Client: The target is an integron gene cassette protein, with this sequence: MPTIRIRMTGSREDADTLLTILHGIDGIEHVEEIDDETAYARDDSSSNELTDDNGSELFMIEVLAADRLHGDAVRAVTEVEASLLGAVVEFVDEF

The starting minibinder is: QARYSAKRRAALRAARAAYRKRKDRNFFSVPIDENTLYFFRRLSPDTVRAIAVDDGETEHFVLDLRAQ

Structure prediction before any mutation:
Amino acid sequence: MPTIRIRMTGSREDADTLLTILHGIDGIEHVEEIDDETAYARDDSSSNELTDDNGSELFMIEVLAADRLHGDAVRAVTEVEASLLGAVVEFVDEF
Amino acid sequence: QARYSAKRRAALRAARAAYRKRKDRNFFSVPIDENTLYFFRRLSPDTVRAIAVDDGETEHFVLDLRAQ
């Protein structure tokens, strides 16, 4: 069961859109946004360097596909849809 | 009528079949065989964007569901 790990740089809206699209693909066992403490650590009101203007935030999404073909579909859909959103995506072995 | 390549015509047939079954869904995935899958996203009542995955190769294009 292939695991696709997506590191996305963009806005919260872009990430929500991508998650919605991925949830709509048949043959996907699981789609989950991974809690990323380094990208937006529990840092309370004092940290503001990493959350500059709405330029980019890092999102990590993990997808479990039913088989290789559906894994290939996840990669293709992610690349096409992210490009159209103006977001940058990278497929990684580990977050 | 717009003239589509053989791959786009096959995708159009798959999109129409999927659309008939699930008229209110915005997204469809249609596996064709062990190496080929189409993913459709509805852009309007009459148009869809297709992403075709075929043996590791990817194409995407817009289809008019009213074509021919």

Consultant: Every structure here, and every gain, loss or lack of change, is a computational estimate rather than a measurement.

Client: What does R22→K/R49→Q do to the binder? R22 forms a salt bridge with target D26, while R49 forms one with target E81 and rests against L84.

Consultant: Predicted affinity falls. K22 and Q49 only graze the target. Losing both bridges to its acidic residues is the likely cost, and lysine's charge does not preserve the first.

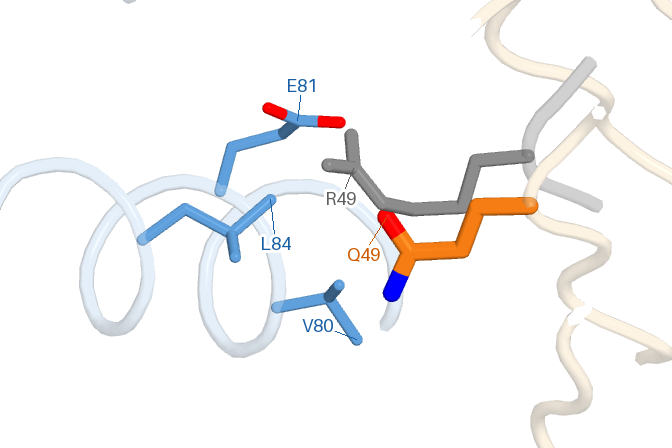
R49→Q beside target V80, E81 and L84, with the old side chain gray, the new one orange and target residues blue. Only one of the repeated predictions is pictured each time, with dashes for its possible hydrogen bonds; the discussion ignores those that don't recur across predictions.

Client: And D33→N/N35→R/R49→Y? D33 brushes target L69, N35 hydrogen-bonds to target R68, and R49 pairs with E81.

Consultant: The predicted effect is negative. N33 and R35 just skim target L69, and Y49 lies against V80. That packing probably cannot repay the lost hydrogen bond and salt bridge.

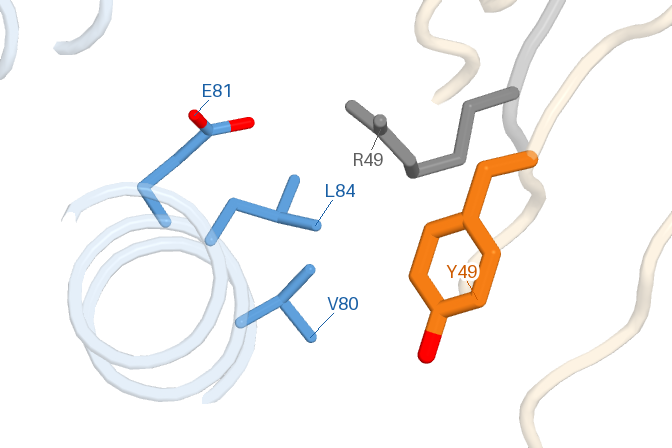
R49→Y with target V80, E81 and L84.

Client: How about F27→H/S29→H in the first strand? F27 covers target T20, I21 and G24, and S29 hydrogen-bonds to the backbone of target D26.

Consultant: Predicted affinity drops. H27 keeps target T20 and G24 but loses I21, while H29 touches D26 without the bond. A more polar ring may suit that greasy patch less well.

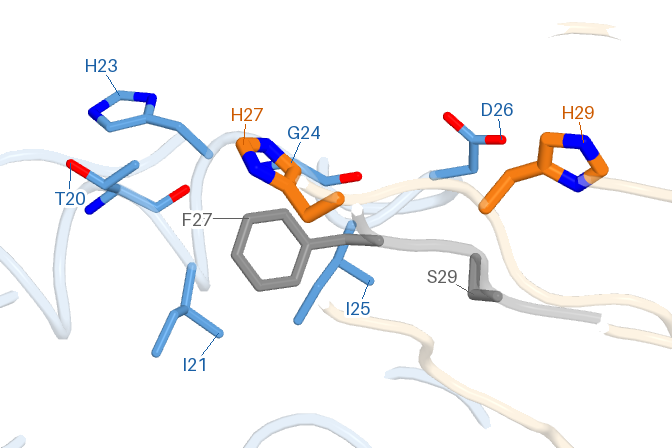
F27→H/S29→H near target T20, I21, G24 and D26.

Client: What about R25→K/V53→A/H60→K? R25 bridges to target D26, V53 sits against target D72 and A73, and H60 against V80.

Consultant: The predicted effect is strongly negative. No reliable binding arrangement emerges, so the new contacts are unknown. Disturbing three separate contact points together may be too much.

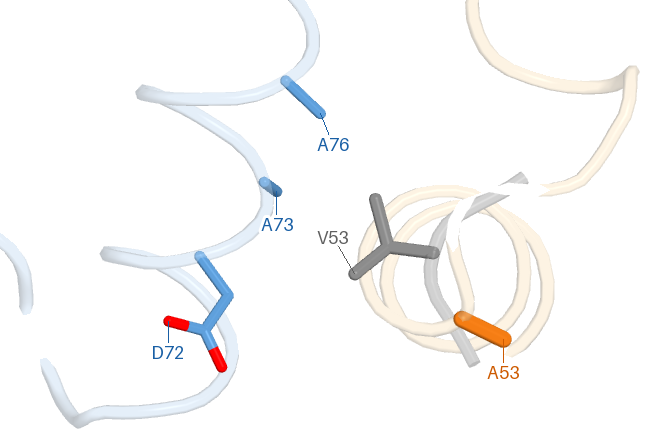
V53→A with target D72, A73 and A76.

Client: Take R25→Q/S29→D/H60→L. The first two hold target D26, by its charge and its backbone, and H60 meets target V80.

Consultant: Here predicted affinity falls. Q25 makes no lasting contact and L60 hardly reaches target V80. D29 keeps the backbone bond but puts a negative charge beside target D26, so repulsion plausibly replaces attraction.

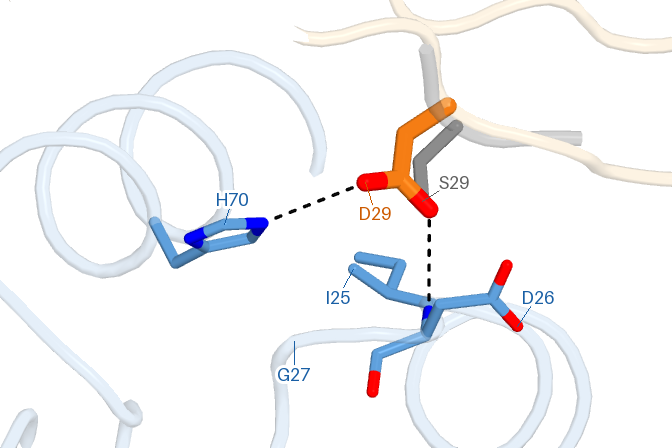
S29→D near target I25, D26 and H70.

Client: And S29→I/R49→K, replacing the backbone bond to target D26 and the arginine on E81 and L84?

Consultant: The effect on predicted binding is negative. I29 leans on target I25, but its side chain cannot hydrogen-bond, and K49 has no stable partner. The binder's F39, I51 and T58 each lose some packing too. Lysine may lack arginine's reach and broad bonding tip.

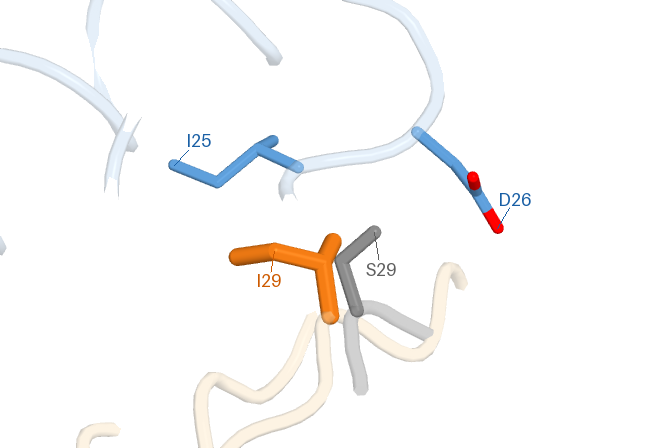
S29→I with target I25 and D26.

Client: What happens with F27→L/F39→Q/R41→F? F27 spans target T20, I21 and G24, F39 lies on I21, I25 and V77, and R41 bridges to E81.

Consultant: Predicted affinity goes down. L27 loses target T20, Q39 retains only V77, and F41 merely brushes I21. Thinner coverage of the target's hydrophobic surface is a likely reason.

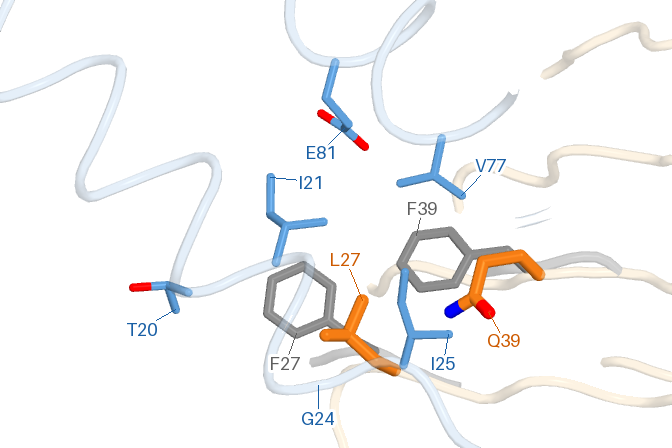
F27→L/F39→Q among target T20, I21, G24, I25 and V77.

Client: Consider F39→R/R41→H/R49→Q. F39 covers that hydrophobic surface, and both arginines pair with target E81.

Consultant: Predicted affinity falls sharply, and the binder has no dependable placement. Putting a charge against nonpolar residues while removing both E81 bridges could explain it, though no single edit can be blamed.

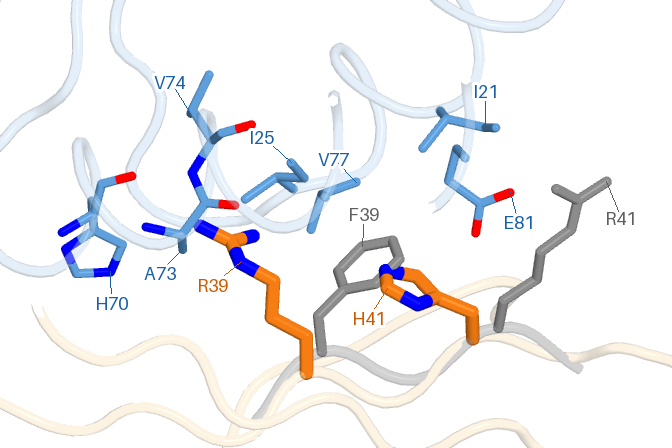
F39→R/R41→H laid onto the incumbent's pose, near target I21, I25, V77 and E81.

Client: What of E34→I/R41→A? E34 grazes target R68 and L69, and R41 has its bridge to E81.

Consultant: The predicted effect is roughly neutral, and the incumbent stays. I34 skims target L69 and A41 scarcely meets E81. The R41 bridge seems dispensable, perhaps because the binder's R49 still pairs with that glutamate.

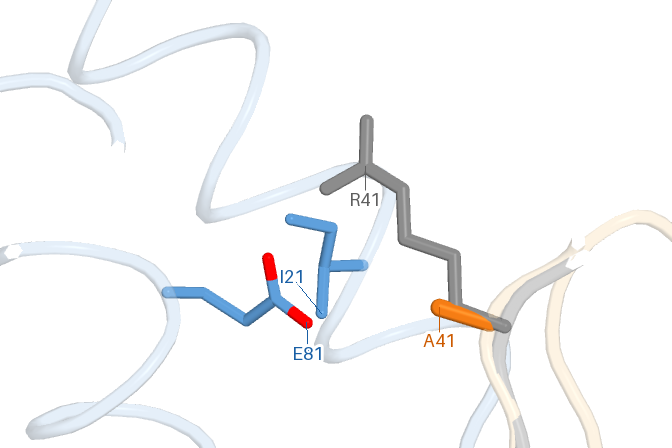
R41→A with target I21 and E81.

Client: How does K21→R/S29→T/D33→G fare? The binder's K21 has no regular contact, S29 bonds to the target's D26 backbone, and D33 brushes L69.

Consultant: Predicted affinity rises, making this variant the incumbent. T29 keeps the bond and also packs against target D26, while R21 and G33 add no contact. The binder's R41 gains target I21, and I51 gains A76. Threonine plausibly helps by retaining a hydroxyl and adding a methyl, but the three edits are not separated.

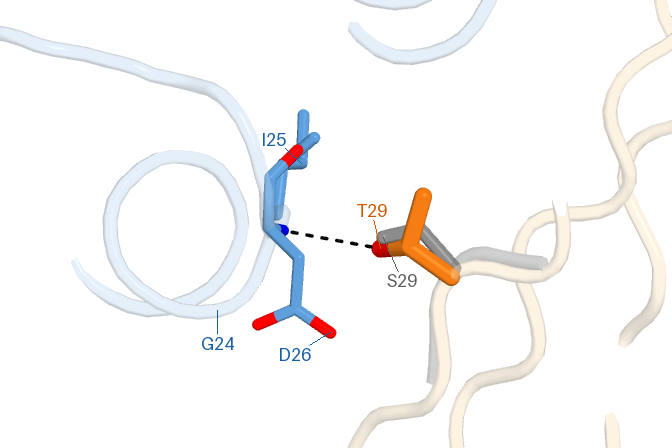
S29→T beside target G24, I25 and D26.

Client: On that background, what about E34→P/A52→V? E34 only skims target L69, and A52 has no consistent target contact.

Consultant: The predicted effect is positive, so both edits carry forward. Neither adds a contact, and the binder's L37 and I51 actually lose target H70 and A76, respectively. The contacts do not explain the gain. Proline might stiffen the loop, and valine generally suits a strand.

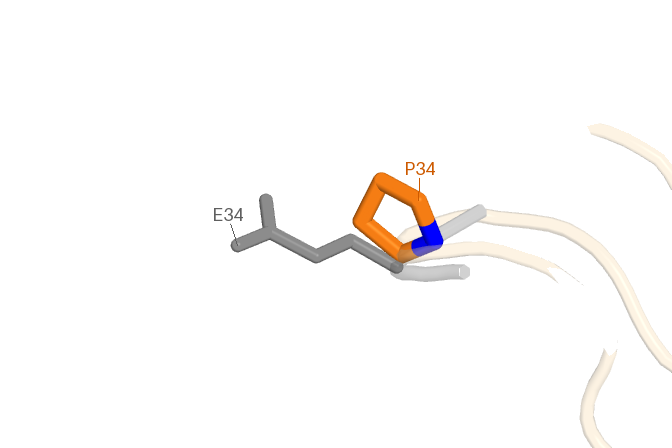
E34→P, with no target residue close enough to be drawn.

Client: And D24→R/P31→T? The binder's D24 makes no stable contact, and P31 lightly touches target H70.

Consultant: Predicted affinity falls steeply. R24 finds no partner, T31 grazes target L69 and H70, and nearby packing shifts a little. That hardly explains so large a loss. These residues may help shape the binder itself.

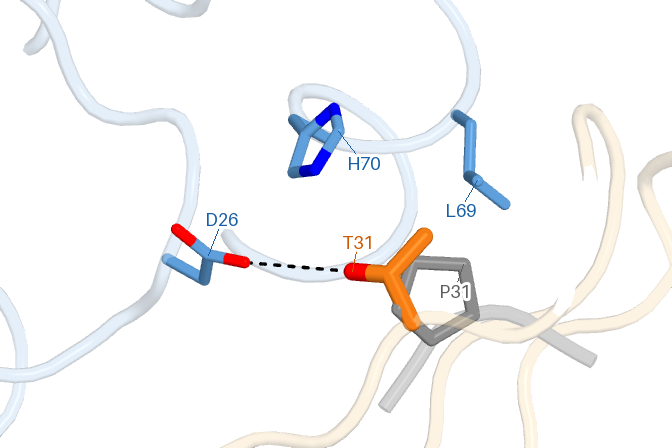
P31→T near target D26, L69 and H70.

Client: What does R25→D/F27→Q/R49→M do? It replaces the bridges to target D26 and E81, plus the ring on T20, I21 and G24.

Consultant: Its predicted effect is negative. D25 has no lasting contact, Q27 hydrogen-bonds to the backbone of target I21 and G24, and M49 lies on V80 and L84. These contacts apparently cannot make up for both bridges and the aromatic ring.

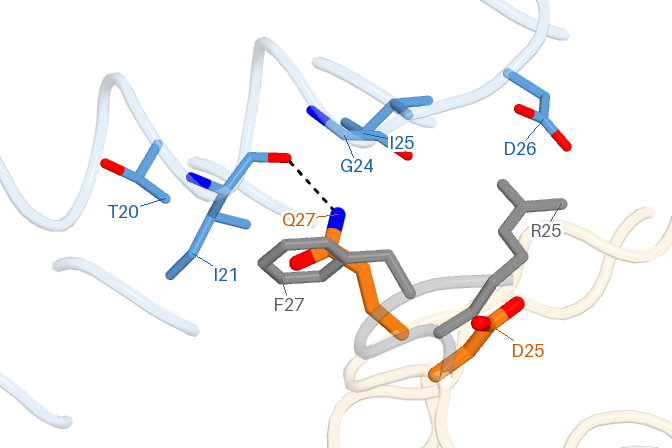
R25→D/F27→Q with target T20, I21, G24 and D26.

Client: How about F39→L/R49→K/I51→V? F39 touches target I21, I25 and V77, R49 holds E81 and L84, and I51 rests on V77 and V80.

Consultant: There is a large fall in predicted affinity, with no trustworthy docked structure. Each edit looks conservative, but all shrink the side chain, and together they may leave the center of the interface underfilled.

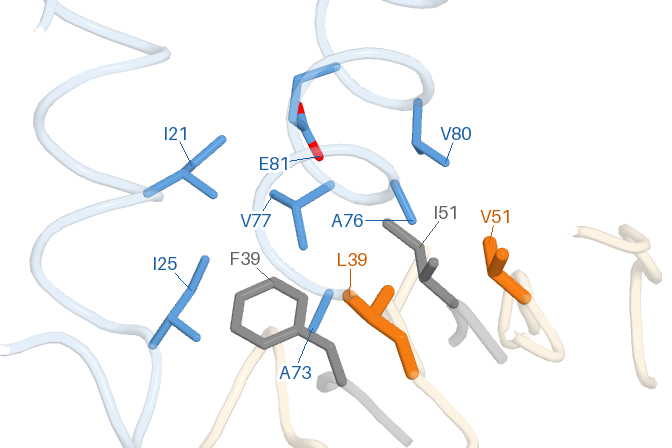
F39→L/I51→V among target I21, I25, V77 and V80.

Client: And A2→P/R41→H? A2 has no regular target contact, while R41 now touches target I21 and bridges to E81.

Consultant: Predicted affinity rises, and this becomes the incumbent. P2 adds no contact. H41 keeps target I21 and hydrogen-bonds to E81, so a compact polar ring seems to serve both neighbors, though the proline may contribute. The earlier variant with H41 also lacked F39 and R49, which may explain the contrast.

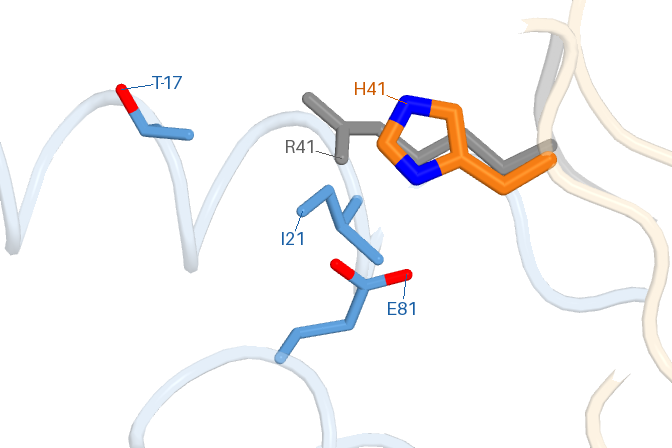
R41→H with target T17, I21 and E81.

Client: What about F27→Y/F28→Y? F27 covers target T20, I21 and G24, and F28 has no steady partner on the target.

Consultant: The predicted effect is heavily negative. Y27 keeps only target I21, and Y28 adds no contact. The binder's R25 and R49 lose their salt bridges, and H41 leaves target I21. An added hydroxyl may unseat the binder, either directly at 27 or through its fold at 28.

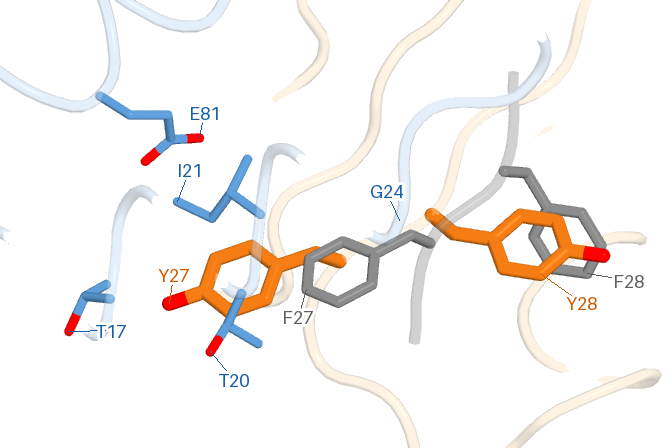
F27→Y/F28→Y near target T20, I21 and G24.

Client: Which design is best overall?

Consultant: The incumbent carrying A2→P/K21→R/S29→T/D33→G/E34→P/R41→H/A52→V. Its predicted binding is far better than the start's, and its interface is modelled with confidence. Its sequence is: QPRYSAKRRAALRAARAAYRRRKDRNFFTVPIGPNTLYFFHRLSPDTVRAIVVDDGETEHFVLDLRAQ

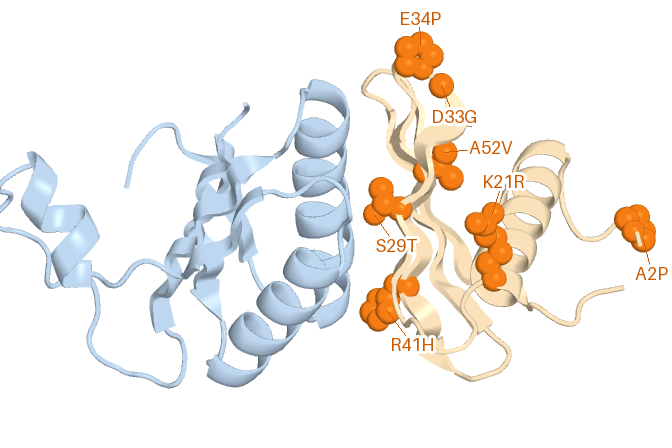
The whole final complex, with the target pale blue, the binder pale orange and side chains that differ from the start as orange spheres.

Client: So what does this target want from a binder?

Consultant: The predictions favor a sheet that lays full-sized hydrophobic side chains across the target's helices. The binder's F27 covers target T20, I21 and G24, F39 covers I21, I25 and V77, and I51 covers V77 and V80. Around them, L37 meets target L69 and A73, while V53, T58 and H60 meet D72, A76 and V80, respectively.

At the edges, they favor arginine at binder positions 25 and 49, pairing with target D26 and E81. Position 29 suits a small hydroxyl side chain, preferably threonine, for the target's D26 backbone. Position 41 is more forgiving, with histidine in the best design.

They disfavor smaller or more polar residues in the hydrophobic center, acids near target D26, lysine in place of the bridging arginines, and changing the binder's D24 and P31 together. Because every variant combines edits, these preferences are inferences from the overall pattern.